Editing a minibinder against an AraC-family regulator from Clostridiaceae

This site on an AraC-family transcriptional regulator from Clostridiaceae posed a problem of mixed chemistry. Tyrosine rings and aliphatic side chains, which can be covered by greasy partners, lay among charged groups and loop backbone, which need polar partners if they are to give up their water. A 79-residue minibinder had to accommodate both.

Target sequence, possibly a single domain of the protein: MLKTARKMNQAINQERDMTTRQVIQQAKQYIMDNYQNPDLSVEMICRHLHMSPAYFSTMFKKETGQAYIAYLTEIRLNKAVELLNKTDDKTYVIASKVGYQEQNYFSYVFKKKFGVSPTKFRGAR

Starting binder: SDYDVMPKIEKLVEPFANKFGVDALKAPEEMFRALQHSEDKRAGVMAVVRRFLARAPPSARAEAEELERRVDEVLRAAQ

The predicted pose of the binder on its target:
Amino acid sequence: MLKTARKMNQAINQERDMTTRQVIQQAKQYIMDNYQNPDLSVEMICRHLHMSPAYFSTMFKKETGQAYIAYLTEIRLNKAVELLNKTDDKTYVIASKVGYQEQNYFSYVFKKKFGVSPTKFRGAR
Amino acid sequence: SDYDVMPKIEKLVEPFANKFGVDALKAPEEMFRALQHSEDKRAGVMAVVRRFLARAPPSARAEAEELERRVDEVLRAAQ
């Protein structure tokens, strides 16, 4: 009796973990497809996934190890590095292309992650 | 400077946003814009913070009030 109940609980937990992992992969894909949108919101993500914002926030951090805003920032800044390396686009153009409305905020976030401004980053390569 | 204030505010806002599932994707950029452009920087940032907190569930009310107070303290200390 107890051993059968324990096996059933294990199977339920494994299925739940697989479904959770699949939903989080869908969230990552949605963020990847929409990171350029400066109006991207957790409401948009949760509407797409049919989830509550509180459940999404907790589950995303649990499954990925980082908050969703940090994940979005990482995607945007990695794309910004690509653009800095591959193009001569000015900083404000790059900020817009990766989803930031304000050049100065983009520079702030970029410098926080890389220790140098976007202009200095490009000059150092 | 604005670069010194933002990390302190973000350190307060991010845990609240994560705990209560409050949308924080745009709030940091809006707060930074208020610091850069508002004639009254404290009032401008606090308007953004209050708008962000207005979306919090009722269960977060006490923590939202505390967050508002702490952000205001950071802003006043920076003047």

Nothing was measured in a laboratory; every structure and outcome was computed. Each variant was made by editing the best binder so far, the incumbent, and was then compared with it.

With the starting design as the baseline, p.Glu10Asp/p.Phe32Ser sharply lowered predicted affinity. In the binder's first helix, Glu10 had packed against and hydrogen-bonded to the target's Tyr108; the shorter Asp kept only its salt bridge to Lys112. In the second helix, Phe32 had covered the target's Asn104, Tyr105 and Tyr108, whereas Ser reached only Tyr105. Uncovering Tyr108 was a plausible cause, though the edits' shares could not be separated.

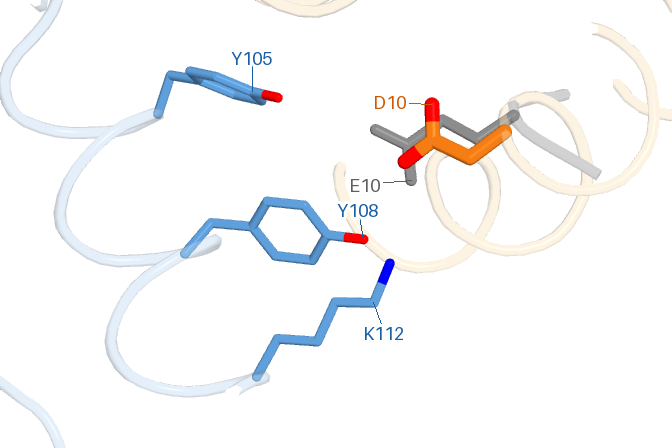
The p.Glu10Asp site with target Tyr105, Tyr108 and Lys112, showing the old side chain in gray, the new in orange and the target's residues in blue. The close-ups each come from a single predicted structure, whose polar contacts are dashed; the discussion ignores those that don't recur across predictions.

When the binder took on p.Glu29Asn, the result was a predicted loss of binding. From the second helix, Glu29 had lain against the target's Tyr100, Gln101, Glu102 and Tyr105, hydrogen-bonding to the backbone of Gln101 and Glu102. Asn retained only Tyr105, probably because it was too short to reach the loop.

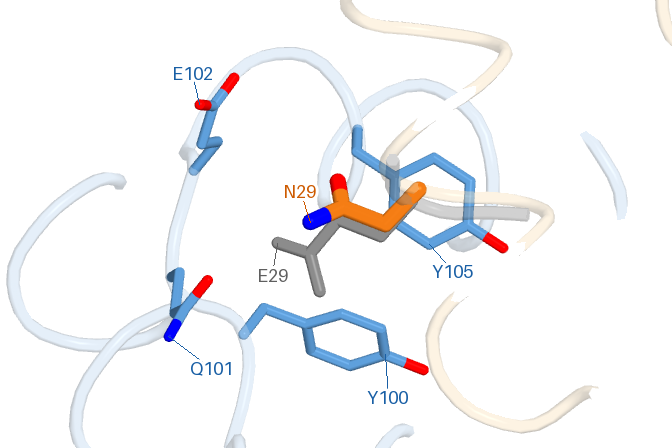
The p.Glu29Asn site with target Tyr100, Gln101, Glu102 and Tyr105.

Compared with the incumbent, p.Leu25Ser produced roughly equivalent modelled binding. Leu25, early in the second helix, had touched the target's Leu40, Ser41, Tyr68, Ile69 and Leu72; Ser touched only Tyr68. The binder's Asp23 and Lys26 gained hydrogen bonds to target backbone, which may have offset the lost packing. Leucine stayed.

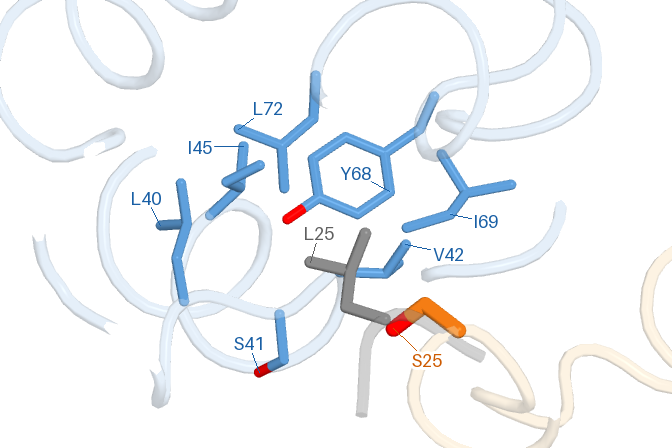
The p.Leu25Ser site with target residues including Leu40, Tyr68, Ile69 and Leu72.

The p.Leu25Gln variant came out about level with the incumbent in the prediction. Of leucine's partners on the target, Gln kept only Leu72, suggesting that the extensive hydrophobic contact was worth less than it appeared.

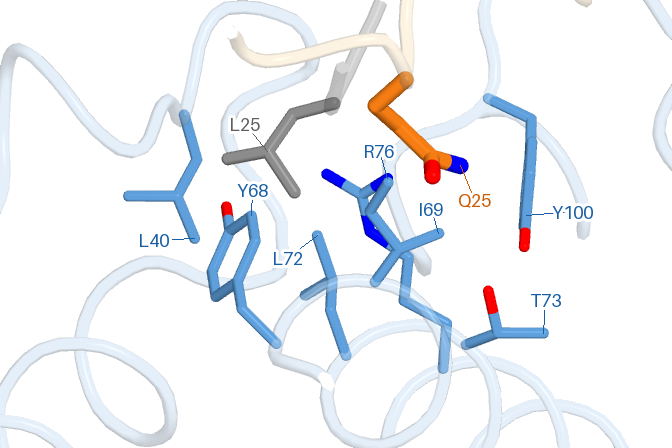
The p.Leu25Gln site with target residues including Tyr68, Ile69 and Leu72.

With p.Leu25Tyr, the binder's predicted hold was looser. The ring met the target's Val42, Tyr68 and Ile69 but left Leu40, Ser41 and Leu72. Since smaller polar residues had been tolerated, its bulk was the likelier problem.

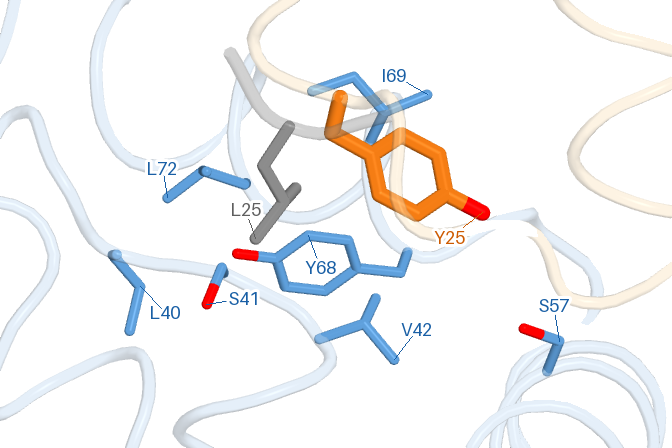
The p.Leu25Tyr site with target residues including Val42, Tyr68 and Ile69.

Relative to the incumbent, p.Asn18Gln raised predicted affinity. Asn18, late in the first helix, had only grazed the target. Gln packed against the target's Ser57 and Lys61 and hydrogen-bonded to both the side chain and backbone of Ser57. One extra methylene apparently brought the amide within reach, and this variant became the incumbent.

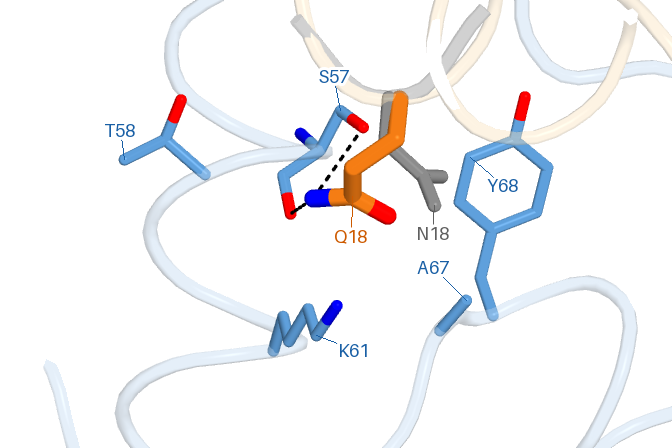
The p.Asn18Gln site with target residues including Ser57 and Lys61.

Introducing p.Asp23Tyr resulted in a loss of modelled binding. Asp23, in the loop between the binder's first two helices, had rested on the target's Ser41 and Val42 and hydrogen-bonded to the Val42 backbone. Tyr traded that bond for packing on Val42, Tyr68 and Ile69, while the neighbouring binder Val22 lost its backbone hydrogen bond to Tyr68. Added surface seemed a poor substitute for a well-placed polar group.

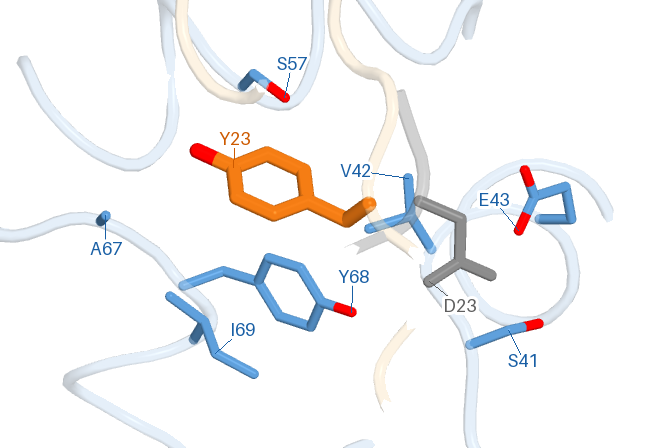
The p.Asp23Tyr site with target residues including Ser41, Val42, Tyr68 and Ile69.

Set against the incumbent, p.Glu29Asp produced much looser predicted binding. Like Asn, Asp lost the backbone hydrogen bonds and packed only on the target's Tyr105. It also placed a negative charge near the target's Glu102, which may explain why preserving the charge cost more than removing it.

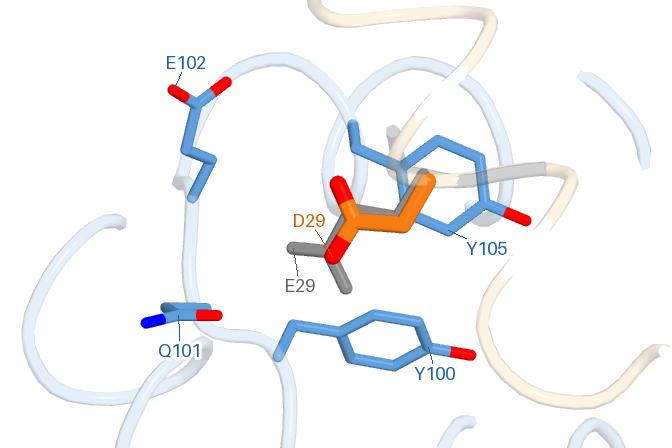
The p.Glu29Asp site with target Tyr100, Gln101, Glu102 and Tyr105.

The p.Pro7Ala/p.Gln36Asn variant was computed to be about level with the incumbent. In these models, proline and alanine in the first helix both merely brushed the target's Tyr108. In the second helix, shortening Gln36 removed a hydrogen bond to the target's Asn104, which therefore seemed dispensable. Neither edit was kept.

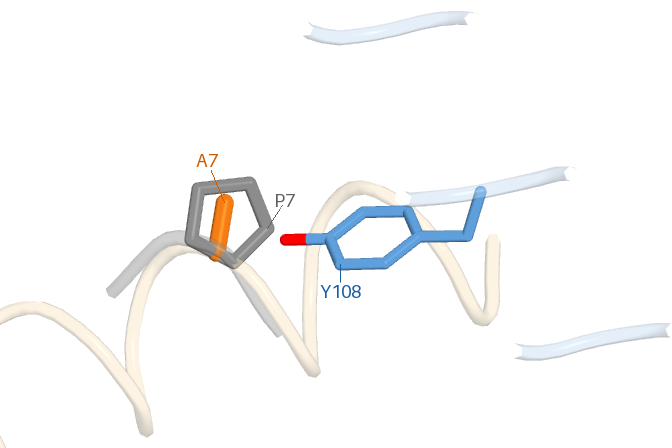
The p.Pro7Ala site with target Tyr108.

Under p.Phe20Asp, the expected hold on the target loosened. At this position, ending the first helix, both side chains scarcely met the target's Ala54. The binder's Gln18, however, lost its hydrogen bonds to the target's Ser57, so the phenylalanine may have helped position that part of the binder.

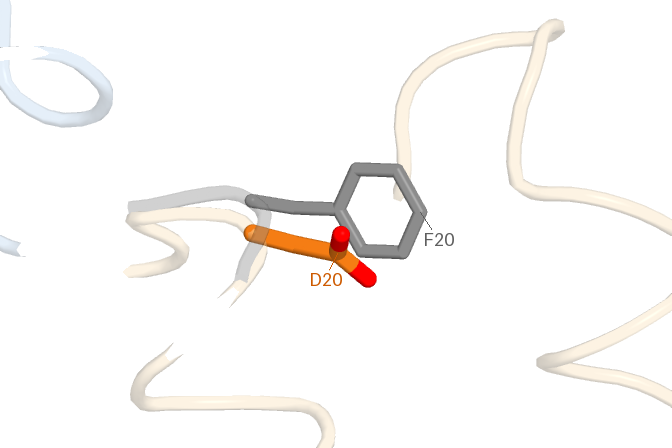
The p.Phe20Asp site, with no target residue near enough to be drawn.

The p.Glu10Lys edit kept predicted affinity near baseline. Lys made no lasting target contact, but the binder's Asp4 took over the interactions with the target's Tyr108 and Lys112. That substitution may have cushioned the charge reversal. Glutamate stayed.

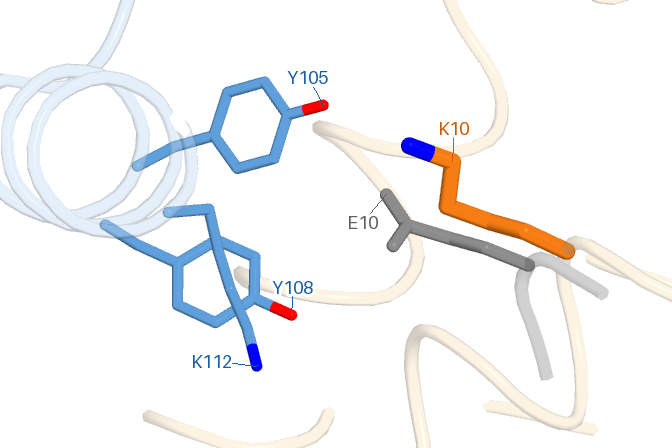
The p.Glu10Lys site with target Tyr105, Tyr108 and Lys112.

Giving the binder p.Gly21Phe led to a predicted loss of binding. The loop glycine had hardly touched the target, and Phe added packing on the target's Ala54 and Ser57. Yet the binder's Gln18 again lost its hydrogen bonds to Ser57, suggesting that the ring disturbed a more valuable interaction.

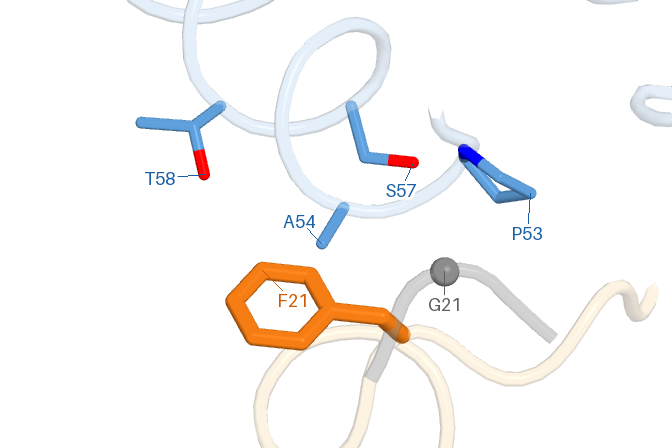
The p.Gly21Phe site with target Pro53, Ala54, Ser57 and Thr58.

Compared with the incumbent, p.Met6Leu/p.Phe32Ile produced far looser modelled binding. The binder's Met6, in the first helix, and Phe32 had both leaned on the target's Tyr108. The variant could not be placed reliably on the target, so no new contacts could explain the result or divide it between the edits.

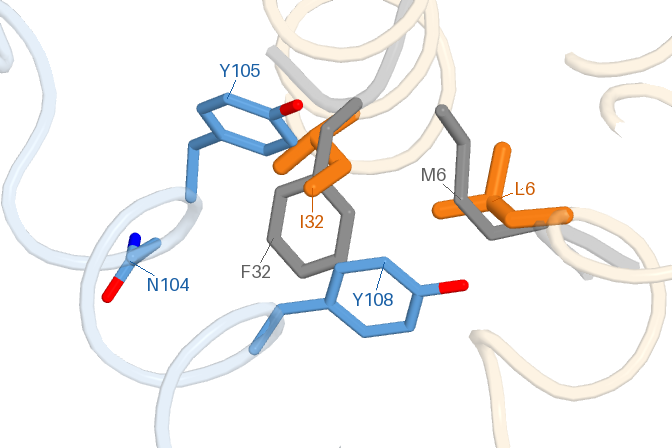
The p.Met6Leu/p.Phe32Ile sites with target Asn104, Tyr105 and Tyr108.

The p.Pro28Phe/p.Gln36Asn variant came out ahead in the prediction and became the incumbent. Phe28, in the second helix, packed on the target's Tyr105 as proline had, while Asn36 gave up the bond to Asn104. Nearby, the binder's Leu25 withdrew from the target's Leu40 and Ser41. A larger aromatic face beside Tyr105 was a plausible benefit, especially as p.Gln36Asn had appeared in an earlier neutral pair, but neither edit was tested alone.

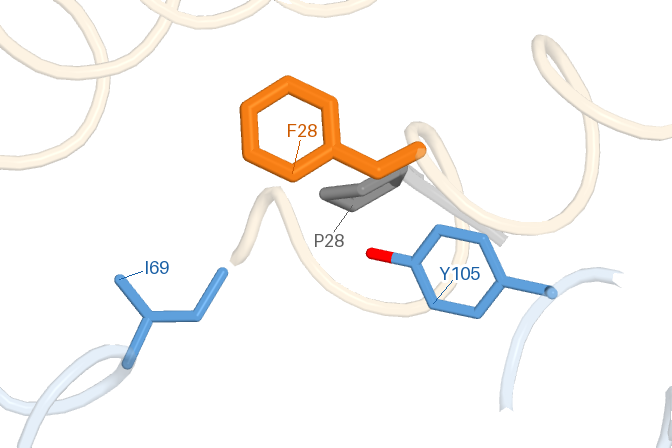
The p.Pro28Phe site with target Ile69 and Tyr105.

With p.Leu25Ser on this background, the predicted hold was tighter, and the edit was carried forward. Leucine had by then packed only on the target's Ile69, and Ser did the same, so contacts did not explain the gain. Perhaps a small side chain fitted better beside the binder's new Phe28. The same edit had been neutral before, a reason to retest positions after their neighbours change.

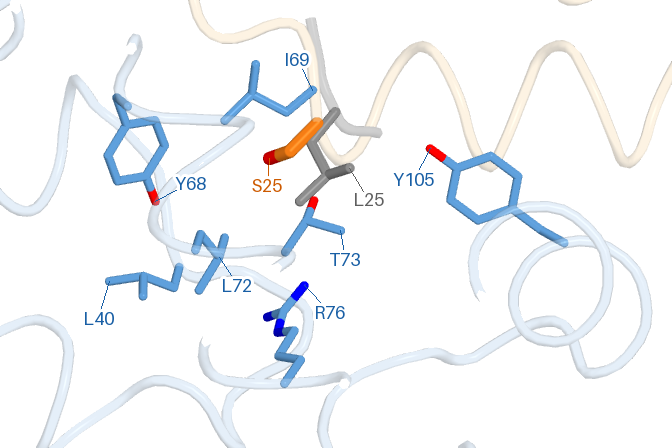
The p.Leu25Ser site with target residues including Ile69, Leu72 and Tyr105.

On its own, p.Phe32Ile left predicted affinity about at baseline and was not retained. Ile covered the target's Asn104, Tyr105 and Tyr108 as Phe had, and the binder's Asn36 gained a hydrogen bond to the target's Glu102. An aromatic ring thus seemed optional here. The earlier drop might have reflected p.Met6Leu, the combination or the different background.

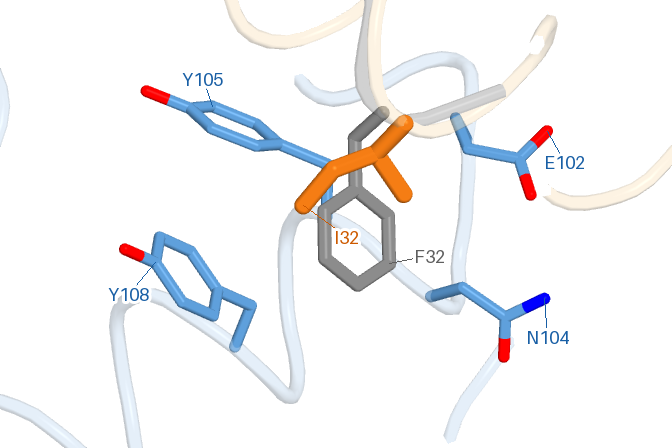
The p.Phe32Ile site with target Glu102, Asn104, Tyr105 and Tyr108.

When the binder took on p.Asp23Glu, the result was a large predicted loss of binding. Glu kept the hydrogen bond to the target's Val42 backbone but no longer packed on that residue, and the binder's Arg33 lost its salt bridge to the target's Glu102. The longer side chain may have shifted the binder, although these changes seemed modest for so large an effect.

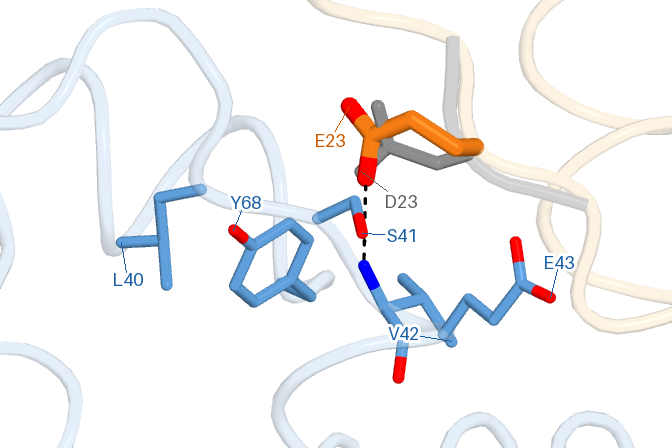
The p.Asp23Glu site with target residues including Ser41, Val42 and Glu43.

Against the incumbent, p.Glu29Trp produced looser predicted binding. Trp packed on the target's Gln101, Glu102 and Tyr105 but made neither backbone hydrogen bond. The binder's Phe28 also lost Tyr105, and Arg33 lost its salt bridge. Bulk apparently could not replace a carboxylate at the right distance.

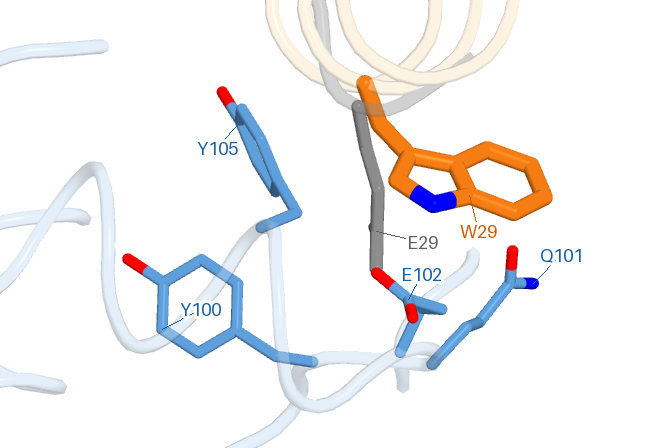
The p.Glu29Trp site with target Tyr100, Gln101, Glu102 and Tyr105.

The best design overall carried p.Asn18Gln/p.Leu25Ser/p.Pro28Phe/p.Gln36Asn. It was predicted to bind far better than the starting design, with a confidently modelled interface.

Final binder: SDYDVMPKIEKLVEPFAQKFGVDASKAFEEMFRALNHSEDKRAGVMAVVRRFLARAPPSARAEAEELERRVDEVLRAAQ

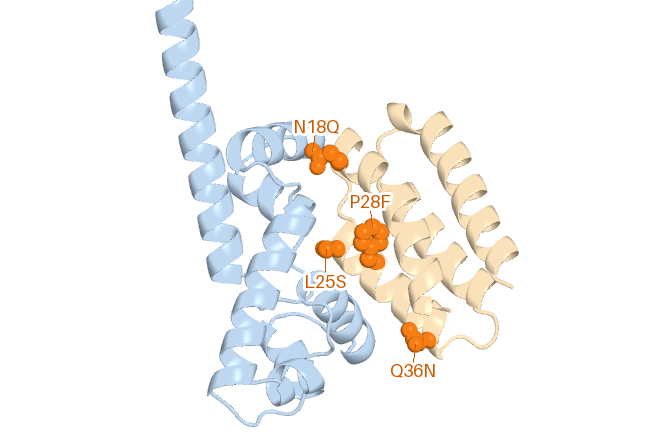
The final complex, with the target in pale blue, the binder in pale orange and side chains that differ from the start as orange spheres.

The predictions favored polar side chains of precise length, aimed at the target's backbone: binder Glu29 at Gln101 and Glu102, Asp23 at Val42, and Gln18 at Ser57. Alongside these, they favored hydrophobic cover for the target's tyrosines, with binder Phe28 (gained together with Asn36) on Ile69 and Tyr105, and Phe or Ile at 32 across Tyr105 and Tyr108. Binder Tyr3, Met6, Pro7 and Glu10 also lay against Tyr108, and Glu10, Arg33 and Arg55 formed salt bridges to the target's Lys112, Glu102 and Glu43, respectively. Once Phe28 was present, a small serine was preferred at binder position 25.

The predictions disfavored shortening Glu29, lengthening Asp23, replacing Phe20 with aspartate, and putting large rings at binder positions 21, 23, 25 or 29. Both paired edits that altered two of the binder's contacts with the target's Tyr108 at once also fared very poorly.